The target was a CheW-like domain-containing protein from Sphingomonas, possibly just one domain of it: MSGGDGTLQTIVFGIGDELFALPIGVVREILDHGPAFRVPNAPDWLIGLCDVRGLSVPMVDFRICLGLPSVAVTPATRVLVVESDTGGERPLVIGLVVDRVLDVSTWSREAIEPLPDTGTAWHSRHVVSVLRRDGGFVGLLELDGVLAGMAQILAQSGAAPPVAAVS

The starting design was an 88-residue minibinder: SKFITERTENKIVVLIRVNGEPAELIVTKKEDSFVLEIRMPNRRYVYELPRQFKEVVLYIVRLVLFVPGPKSKRERRDIMREIRELLQ

The predicted pose of the binder on its target:
Amino acid sequence: MSGGDGTLQTIVFGIGDELFALPIGVVREILDHGPAFRVPNAPDWLIGLCDVRGLSVPMVDFRICLGLPSVAVTPATRVLVVESDTGGERPLVIGLVVDRVLDVSTWSREAIEPLPDTGTAWHSRHVVSVLRRDGGFVGLLELDGVLAGMAQILAQSGAAPPVAAVS
Amino acid sequence: SKFITERTENKIVVLIRVNGEPAELIVTKKEDSFVLEIRMPNRRYVYELPRQFKEVVLYIVRLVLFVPGPKSKRERRDIMREIRELLQ
Repeated sequence: MSGGDGTLQTIVFGIGDELFALPIGVVREILDHGPAFRVPNAPDWLIGLCDVRGLSVPMVDFRICLGLPSVAVTPATRVLVVESDTGGERPLVIGLVVDRVLDVSTWSREAIEPLPDTGTAWHSRHVVSVLRRDGGFVGLLELDGVLAGMAQILAQSGAAPPVAAVS
Repeated sequence: SKFITERTENKIVVLIRVNGEPAELIVTKKEDSFVLEIRMPNRRYVYELPRQFKEVVLYIVRLVLFVPGPKSKRERRDIMREIRELLQ
């Protein structure tokens, strides 16, 4: 989680009124939101495919993945291109659409606080810790947890009515 | 892989979990499309994508297999290989 001196470096980004962070090591690059090729019959969270220097990268509506409202694109809208080693033959590369990107921040160990056990929606948004700074709190995300949550959203979005004949 | 319960020329069935509950991921190759189904006892979710979107199908399968469960990284890799072969 932290670097060699006991600190953690993250990209801080916003969705609606909430702030989140991802460790910088999983973020490959940050792009302006551009046109994407739509995929017929794909789940709602899959915006489409975008060409990133010759690679076809799926563009995912991260607002939906975190259980937050999806809003119209603005000049502040950004794409976080993230990379995860999922144990396949090559890394999984995904573009996460967010409302804005604020900064790259470095956090001391003391700024990392445990997530409260009750009364917060952050568990459903895959936040593992709270980062404190001037102006409020930032939810620290773990990429593997985010990816697992996307699979759950796939299983829930676009649901057909219960199939009584299967029972 | 012990998680693959059916493999035919046009179909593969993989045991997965959704919200901790057992489910099946079913990938079917049709003449002009690929069908992804997540089947649970009382529900199913079906996505049918045209054949030119093979790589999108593979991305979705990778995400589904990433759900926490007993599968090792090697087992996920082996399942992905089988599904890639199906989609050829």

The site was largely hydrophobic, with polar loops around it. The binder's first helix lay across it, with Tyr59, Ile60, Leu63 and Phe66 meeting target residues that included Pro43, Trp45, Pro58, Leu92 and Leu147. Alongside, the binder's fifth strand reached the target's Pro40 and Asn41, as well as the helix end around Leu154 and Ala155. The target loop from Thr86 to Arg90 faced both binder helices.

All the structures and effects on binding described here were computed, and none was measured in an experiment.

Round 1 tried V64M, which was predicted to bind about as well as the starting design. The valine, in the first helix, only grazed the target's Ala151 and Leu154. The longer methionine rested against Ala151, apparently to little benefit, and the start remained the running best.

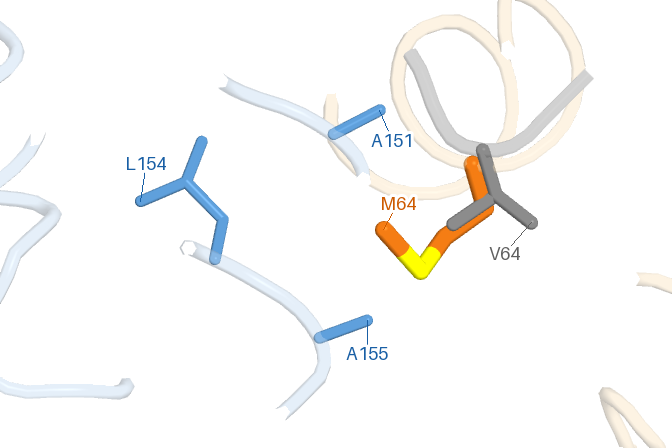
V64M beside target Ala151, Leu154 and Ala155, with the old side chain in gray, the new one in orange and target residues in blue. Only one of the repeated predictions is pictured each time, with dashes for its possible hydrogen bonds; the text goes by what most predictions agree on, which may be fewer bonds.

Following F66K in round 2, the modelled complex was far less stable. Binder Phe66 had lain against the target's Thr86, Asp144 and Leu147, and the lysine variant could not be placed reliably. Trading a broad aromatic face for a flexible, charged chain probably removed packing that this design depended on.

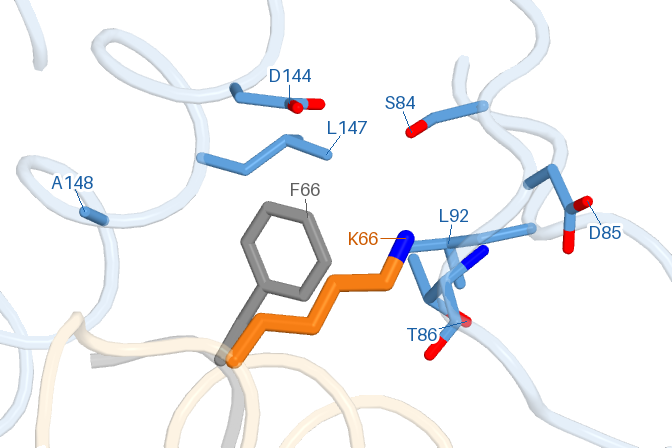
F66K laid onto the earlier design's pose, near target Thr86, Asp144 and Leu147.

For R62P in round 3, predicted binding worsened. Binder Arg62 had touched the target's Leu92 and hydrogen-bonded to its Thr86 and the backbone of its Arg90. Proline cannot donate those bonds and tends to distort a helix. Either could explain the loss, though there was no trustworthy pose to inspect.

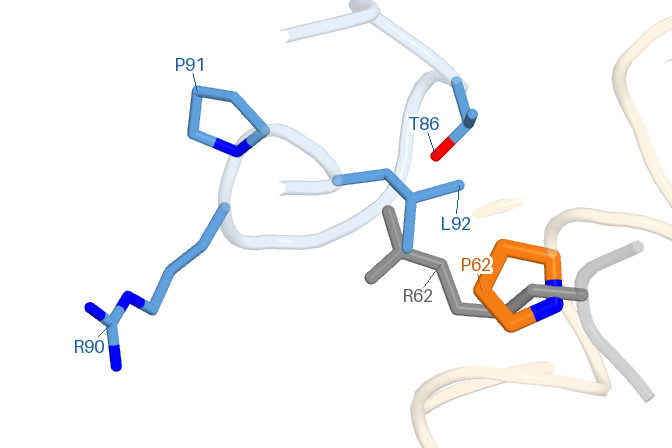
R62P near target Thr86, Arg90, Pro91 and Leu92.

Round 4 combined N19L, I38V, R62W and L63T, and the variant was expected to be a weaker binder than the running best. Asn19 had made a backbone hydrogen bond to target Gln152, Ile38 had covered target Leu154 and Ala155, and Leu63 had sat among target Trp45, Leu92 and Leu147. The variant's placement was uncertain. Shrinking hydrophobic side chains and giving up Arg62's hydrogen bonds were both plausible costs, but no single mutation could be blamed.

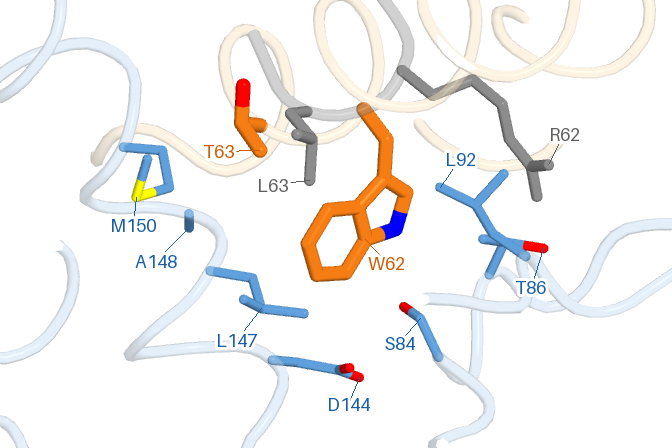
R62W and L63T near target Thr86, Leu92, Leu147 and Met150.

After N19F in round 5, the computed complex was about equally stable. This binder loop position went from a backbone hydrogen bond with target Gln152 to packing against both Gln152 and Gln156. A ring between polar side chains may have offered little hydrophobic gain, and it was not kept.

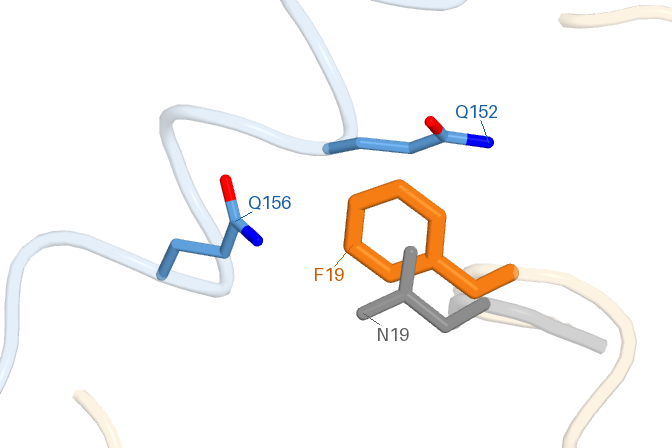
N19F beside target Gln152 and Gln156.

Round 6 brought V18E, Y45H, L63M and V64W together, and predicted binding worsened. Binder Val18 and Tyr45 had both touched target Ala155, while Leu63 occupied the patch by target Trp45 and Val64 lay close to target Ala151. A new charge beside alanine or crowding along the helix might have been responsible. With several mutations and no dependable pose, the cause stayed open.

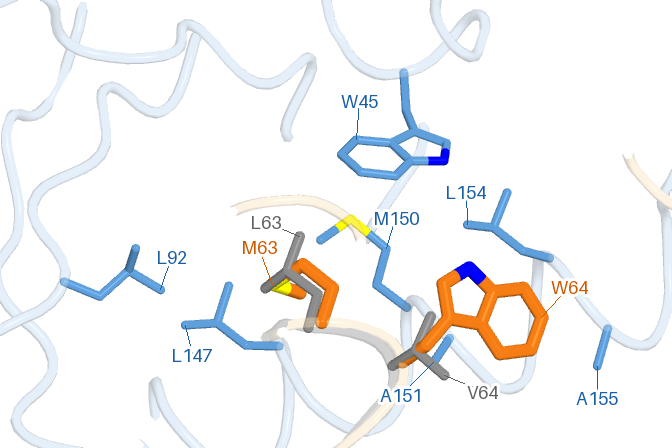
L63M and V64W near target Trp45, Leu92, Leu147, Ala151 and Leu154.

The R84W variant of round 7 was predicted to be about as good a binder as the running best. Arg84, in the second helix, had sat near the like-charged target Arg90. Tryptophan removed that pairing but found no lasting contact of its own, while binder Asn19 gained packing against target Gln152. Any repulsion was probably mild.

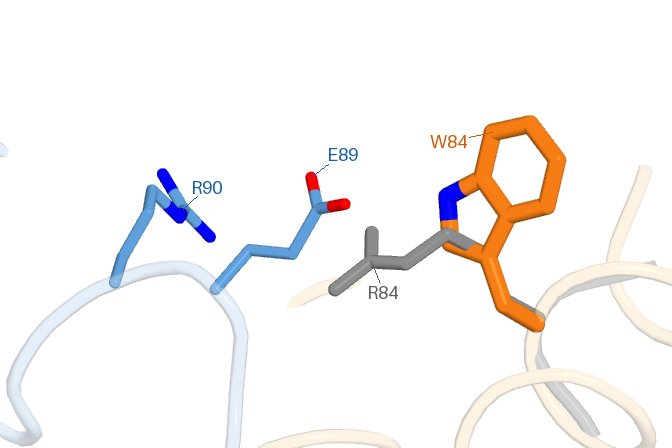
R84W near target Glu89 and Arg90.

Following F66N in round 8, the modelled complex was less stable, so the start was still the running best. Asparagine is small and polar, a poor substitute for a ring against the target's Thr86 and Leu147. No reliable pose emerged, but the result agreed with round 2 in suggesting that the starting design needed that packing.

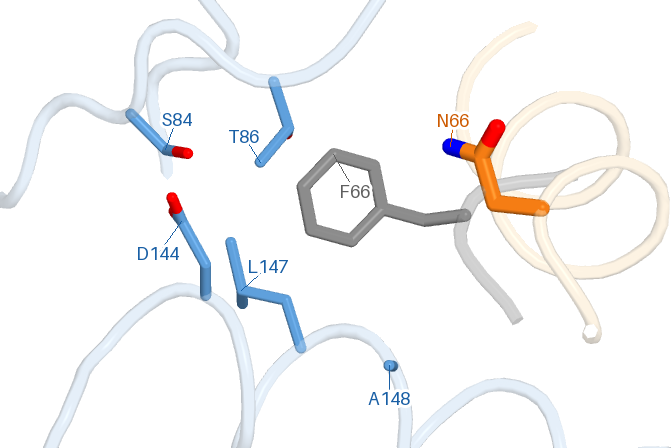
F66N near target Thr86, Asp144 and Leu147.

Round 9 tested Y45S, and predicted binding improved greatly. The tyrosine, on the fifth strand, had hydrogen-bonded to the backbone of target Ala155 and leaned on Ala155, Gln156 and Ala159. Serine kept the bond and nestled against Ala155 and Gly158. Binder Val18 and Asn19 also gained packing with target Gln152, as did binder Tyr59 with target Trp45. A hydroxyl on a much shorter side chain probably let the two proteins settle closer together. This became the running best.

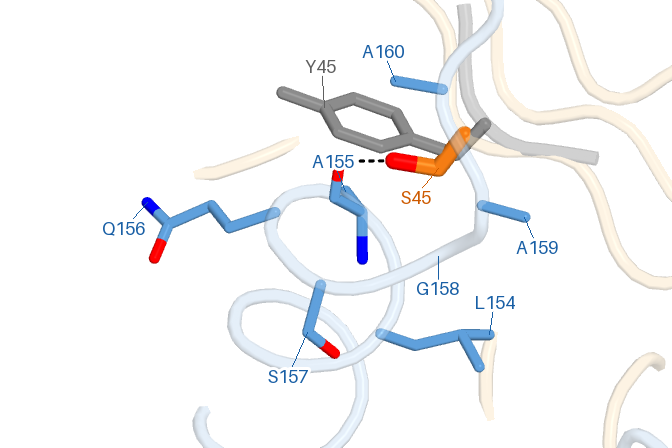
Y45S beside the target stretch from Leu154 to Ala160.

Versus that new running best, the P68F variant of round 10 was predicted to be a much stronger binder. Pro68, in the first helix, had by then only brushed target Ala148, whereas phenylalanine spread over Ala151, Gln152 and Ala155. Alanines leave a shallow nonpolar surface on a helix, which likely suited the ring. Binder Val18 lost its packing on Gln152 and Ala155, and Asn19 exchanged packing on Gln152 for a hydrogen bond. Farther off, binder Tyr47 reached target Ala42, and Tyr59 bonded to the backbone of target Ser56. P68F was carried forward with Y45S.

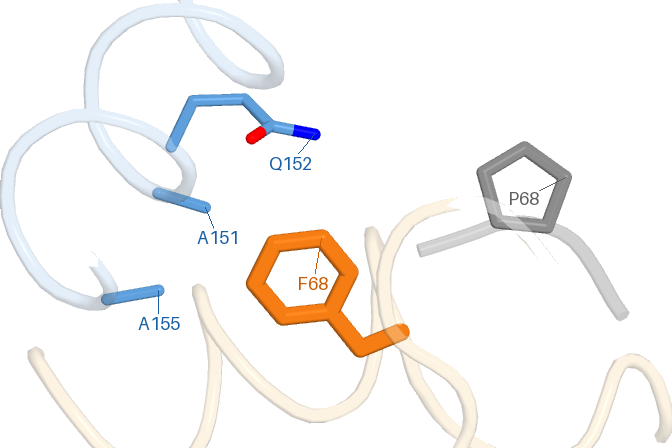
P68F near target Ala151, Gln152 and Ala155, with the old binder laid onto the new pose.

With N19D in round 11, the complex was computed to be about as stable as before. Aspartate, like asparagine, hydrogen-bonded to target Gln152, so the charge seemed to matter little. Binder Arg77 gained a bond to the backbone of target Gly87, while the fifth strand lost contacts with target Gly158 and Ala159. Asn19 stayed.

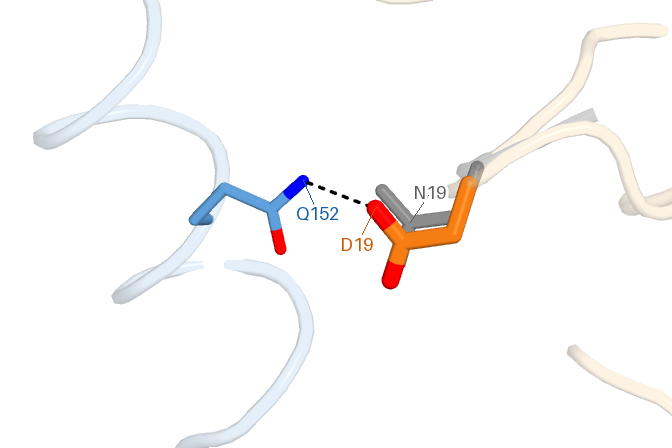
N19D beside target Gln152.

In round 12 the mutation was F66Y, and predicted binding held. Tyrosine preserved the ring's contacts with target Thr86, Asp144 and Leu147 and added a hydrogen bond to Asp144, while binder Tyr59 lost its bond to target Ser56. Surface hydrogen bonds compete with water, which may be why the new one brought no clear gain. Phe66 was retained.

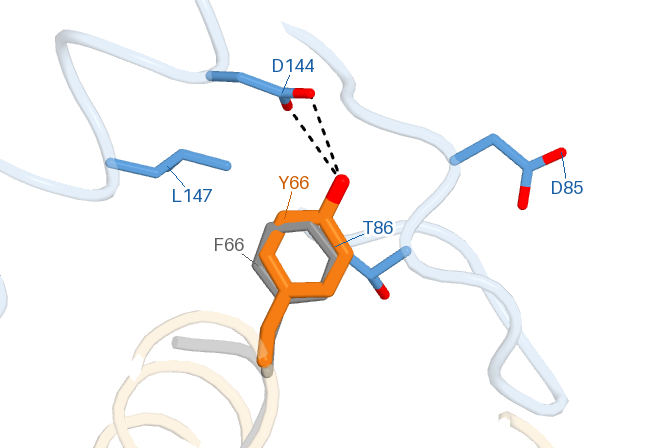
F66Y near target Asp85, Thr86, Asp144 and Leu147.

Round 13 changed the first helix with Y59M, I60M, R62E and L63I, giving a variant expected to bind more strongly than the running best. Met59 gave up the bond to target Ser56, kept Pro58 and Leu92 as partners and added Trp45. Met60 covered target Pro43 and Leu154, as isoleucine had. Ile63 stayed against target Met150 and Ala151 but traded Trp45 and Leu147 for Leu92. Where Arg62 had bonded to the backbone of target Arg90 and Pro91, Glu62 bonded to Thr86 and the backbone of Gly88.

Binder Val46, Leu49 and Phe53 also gained contacts with target Pro161, Asn41 and Leu49, respectively. Flexible methionines may have fitted the hydrophobic surface better, and glutamate may have suited a loop carrying Arg90, but none of these mutations was tested alone. All four joined the running best.

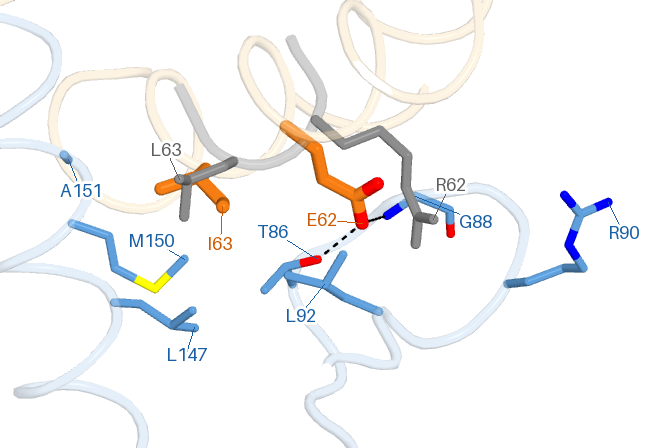
L63I and R62E near target Thr86, Gly88, Arg90, Leu92, Met150 and Ala151.

Following V46E in round 14, the modelled complex was about equally stable. Binder Val46 had shared a backbone hydrogen bond with target Ala159 and touched Pro161. Glutamate made no persistent contact, though binder Leu49 picked up target Val39. That stretch of the target's tail probably contributed little, and the mutation was set aside.

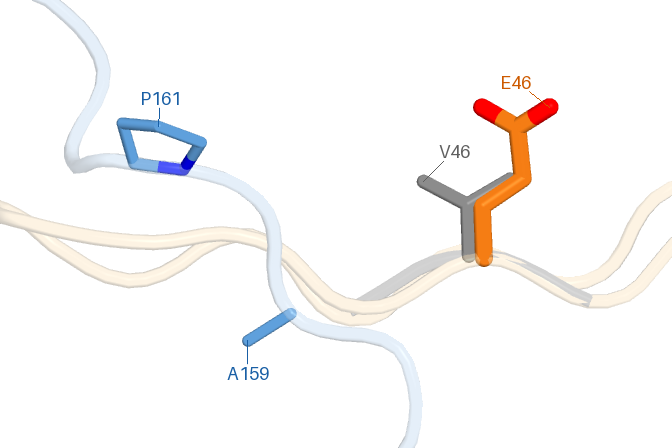
V46E near target Ala159 and Pro161.

For R77S in round 15, predicted binding held steady. The arginine, in the second helix, had only skimmed target Gly87 and Gly88. Serine hydrogen-bonded to the Gly87 backbone, while binder Phe53 lost touch with target Leu49. The long charged side chain appeared dispensable, but the running best was unchanged.

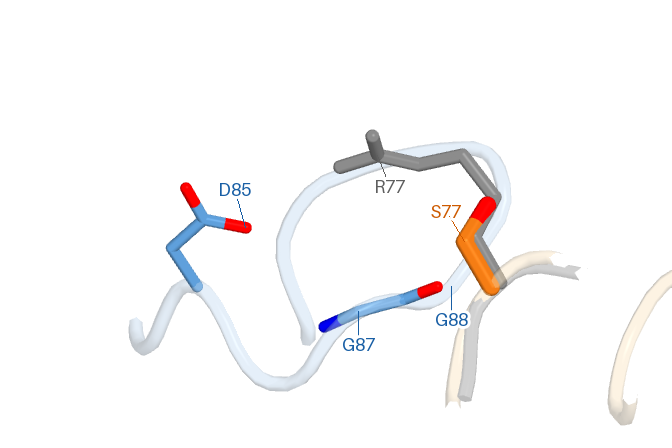
R77S near target Asp85, Gly87 and Gly88.

Against the running best, the R76K variant of round 16 was predicted to bind about equally well. Binder Arg76 had hydrogen-bonded to the backbone of target Thr86, whereas lysine kept the charge but scarcely reached the loop. Other contacts shifted too, including the loss of binder Glu62's bond to target Gly88. The contacts did not explain why these losses cost so little. Arg76 stayed.

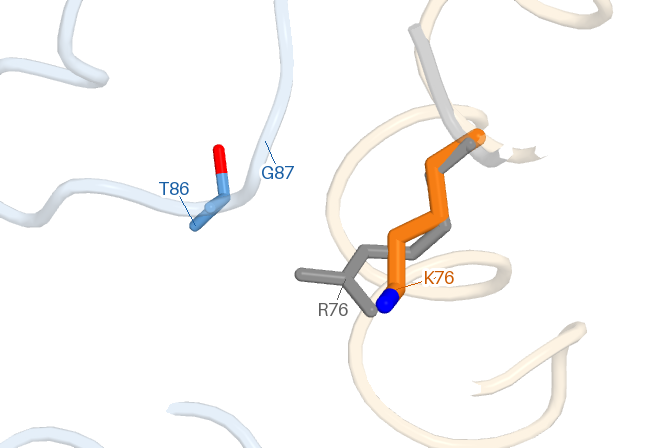
R76K beside target Thr86 and Gly87.

After F66K was tried again in round 17, the computed complex was about as stable as the running best. Lysine lost the ring's contact with target Leu147 but still lay against Thr86 and formed a salt bridge with Asp144. Binder Tyr47 gained a bond to the backbone of target Ile153, and Phe53 lost target Leu49. The same mutation had been very damaging in round 2, so the changes adopted since then had probably made the interface less reliant on this ring. Lysine offered no advantage and was not kept.

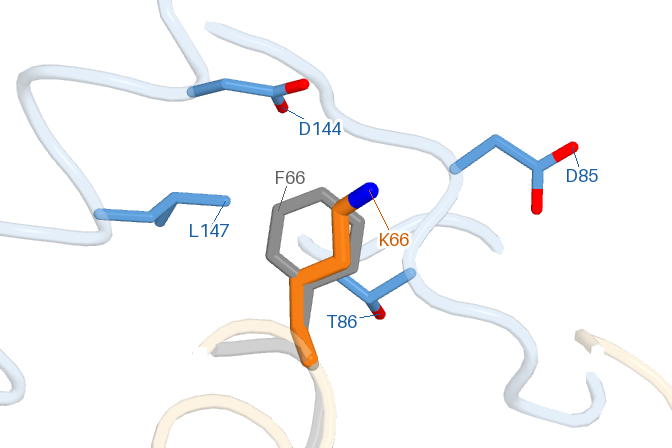
F66K near target Asp85, Thr86, Asp144 and Leu147.

The best design overall came from round 13. It carried Y45S, Y59M, I60M, R62E, L63I and P68F, had a confidently modelled interface, and was predicted to bind far better than the start.

Its sequence was: SKFITERTENKIVVLIRVNGEPAELIVTKKEDSFVLEIRMPNRRSVYELPRQFKEVVLMMVEIVLFVFGPKSKRERRDIMREIRELLQ

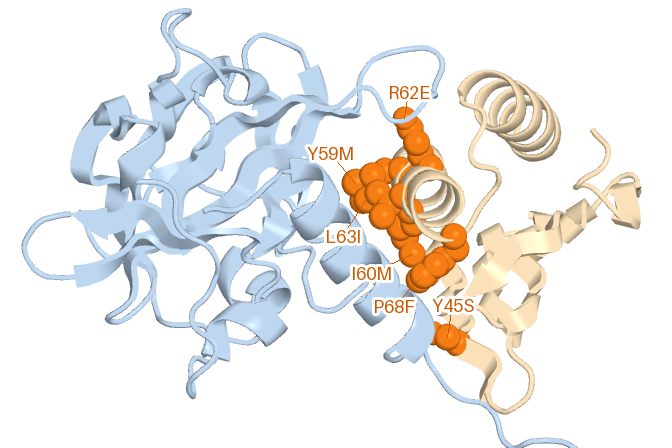
The whole final complex, with the target in pale blue, the binder in pale orange and side chains that differ from the start as orange spheres.

For this target, the predictions most clearly favored a close fit around the helix bearing Ala151, Leu154 and Ala155. That meant a small hydroxyl side chain at binder position 45 to bond with the target backbone, and an aromatic ring at 68 to cover the alanines. As a group, they also favored hydrophobic side chains at 59, 60 and 63 against target Pro43, Trp45, Pro58, Leu92 and Met150, with glutamate at 62 facing the Thr86 loop. Binder Tyr47, Phe53 and Val56 extended the modelled interface over the target's Phe37 to Leu49 region, although they were never varied.

At binder position 66, an aromatic ring was the safest predicted choice, with lysine tolerated only in the improved design. The substitutions tried singly at 19, 46, 64, 76, 77 and 84 made little difference, even when they added a contact. The predictions argued against a bulky tyrosine at 45, proline at 62 or 68, and a polar, nonaromatic residue at 66 unless the rest of the interface was already well packed.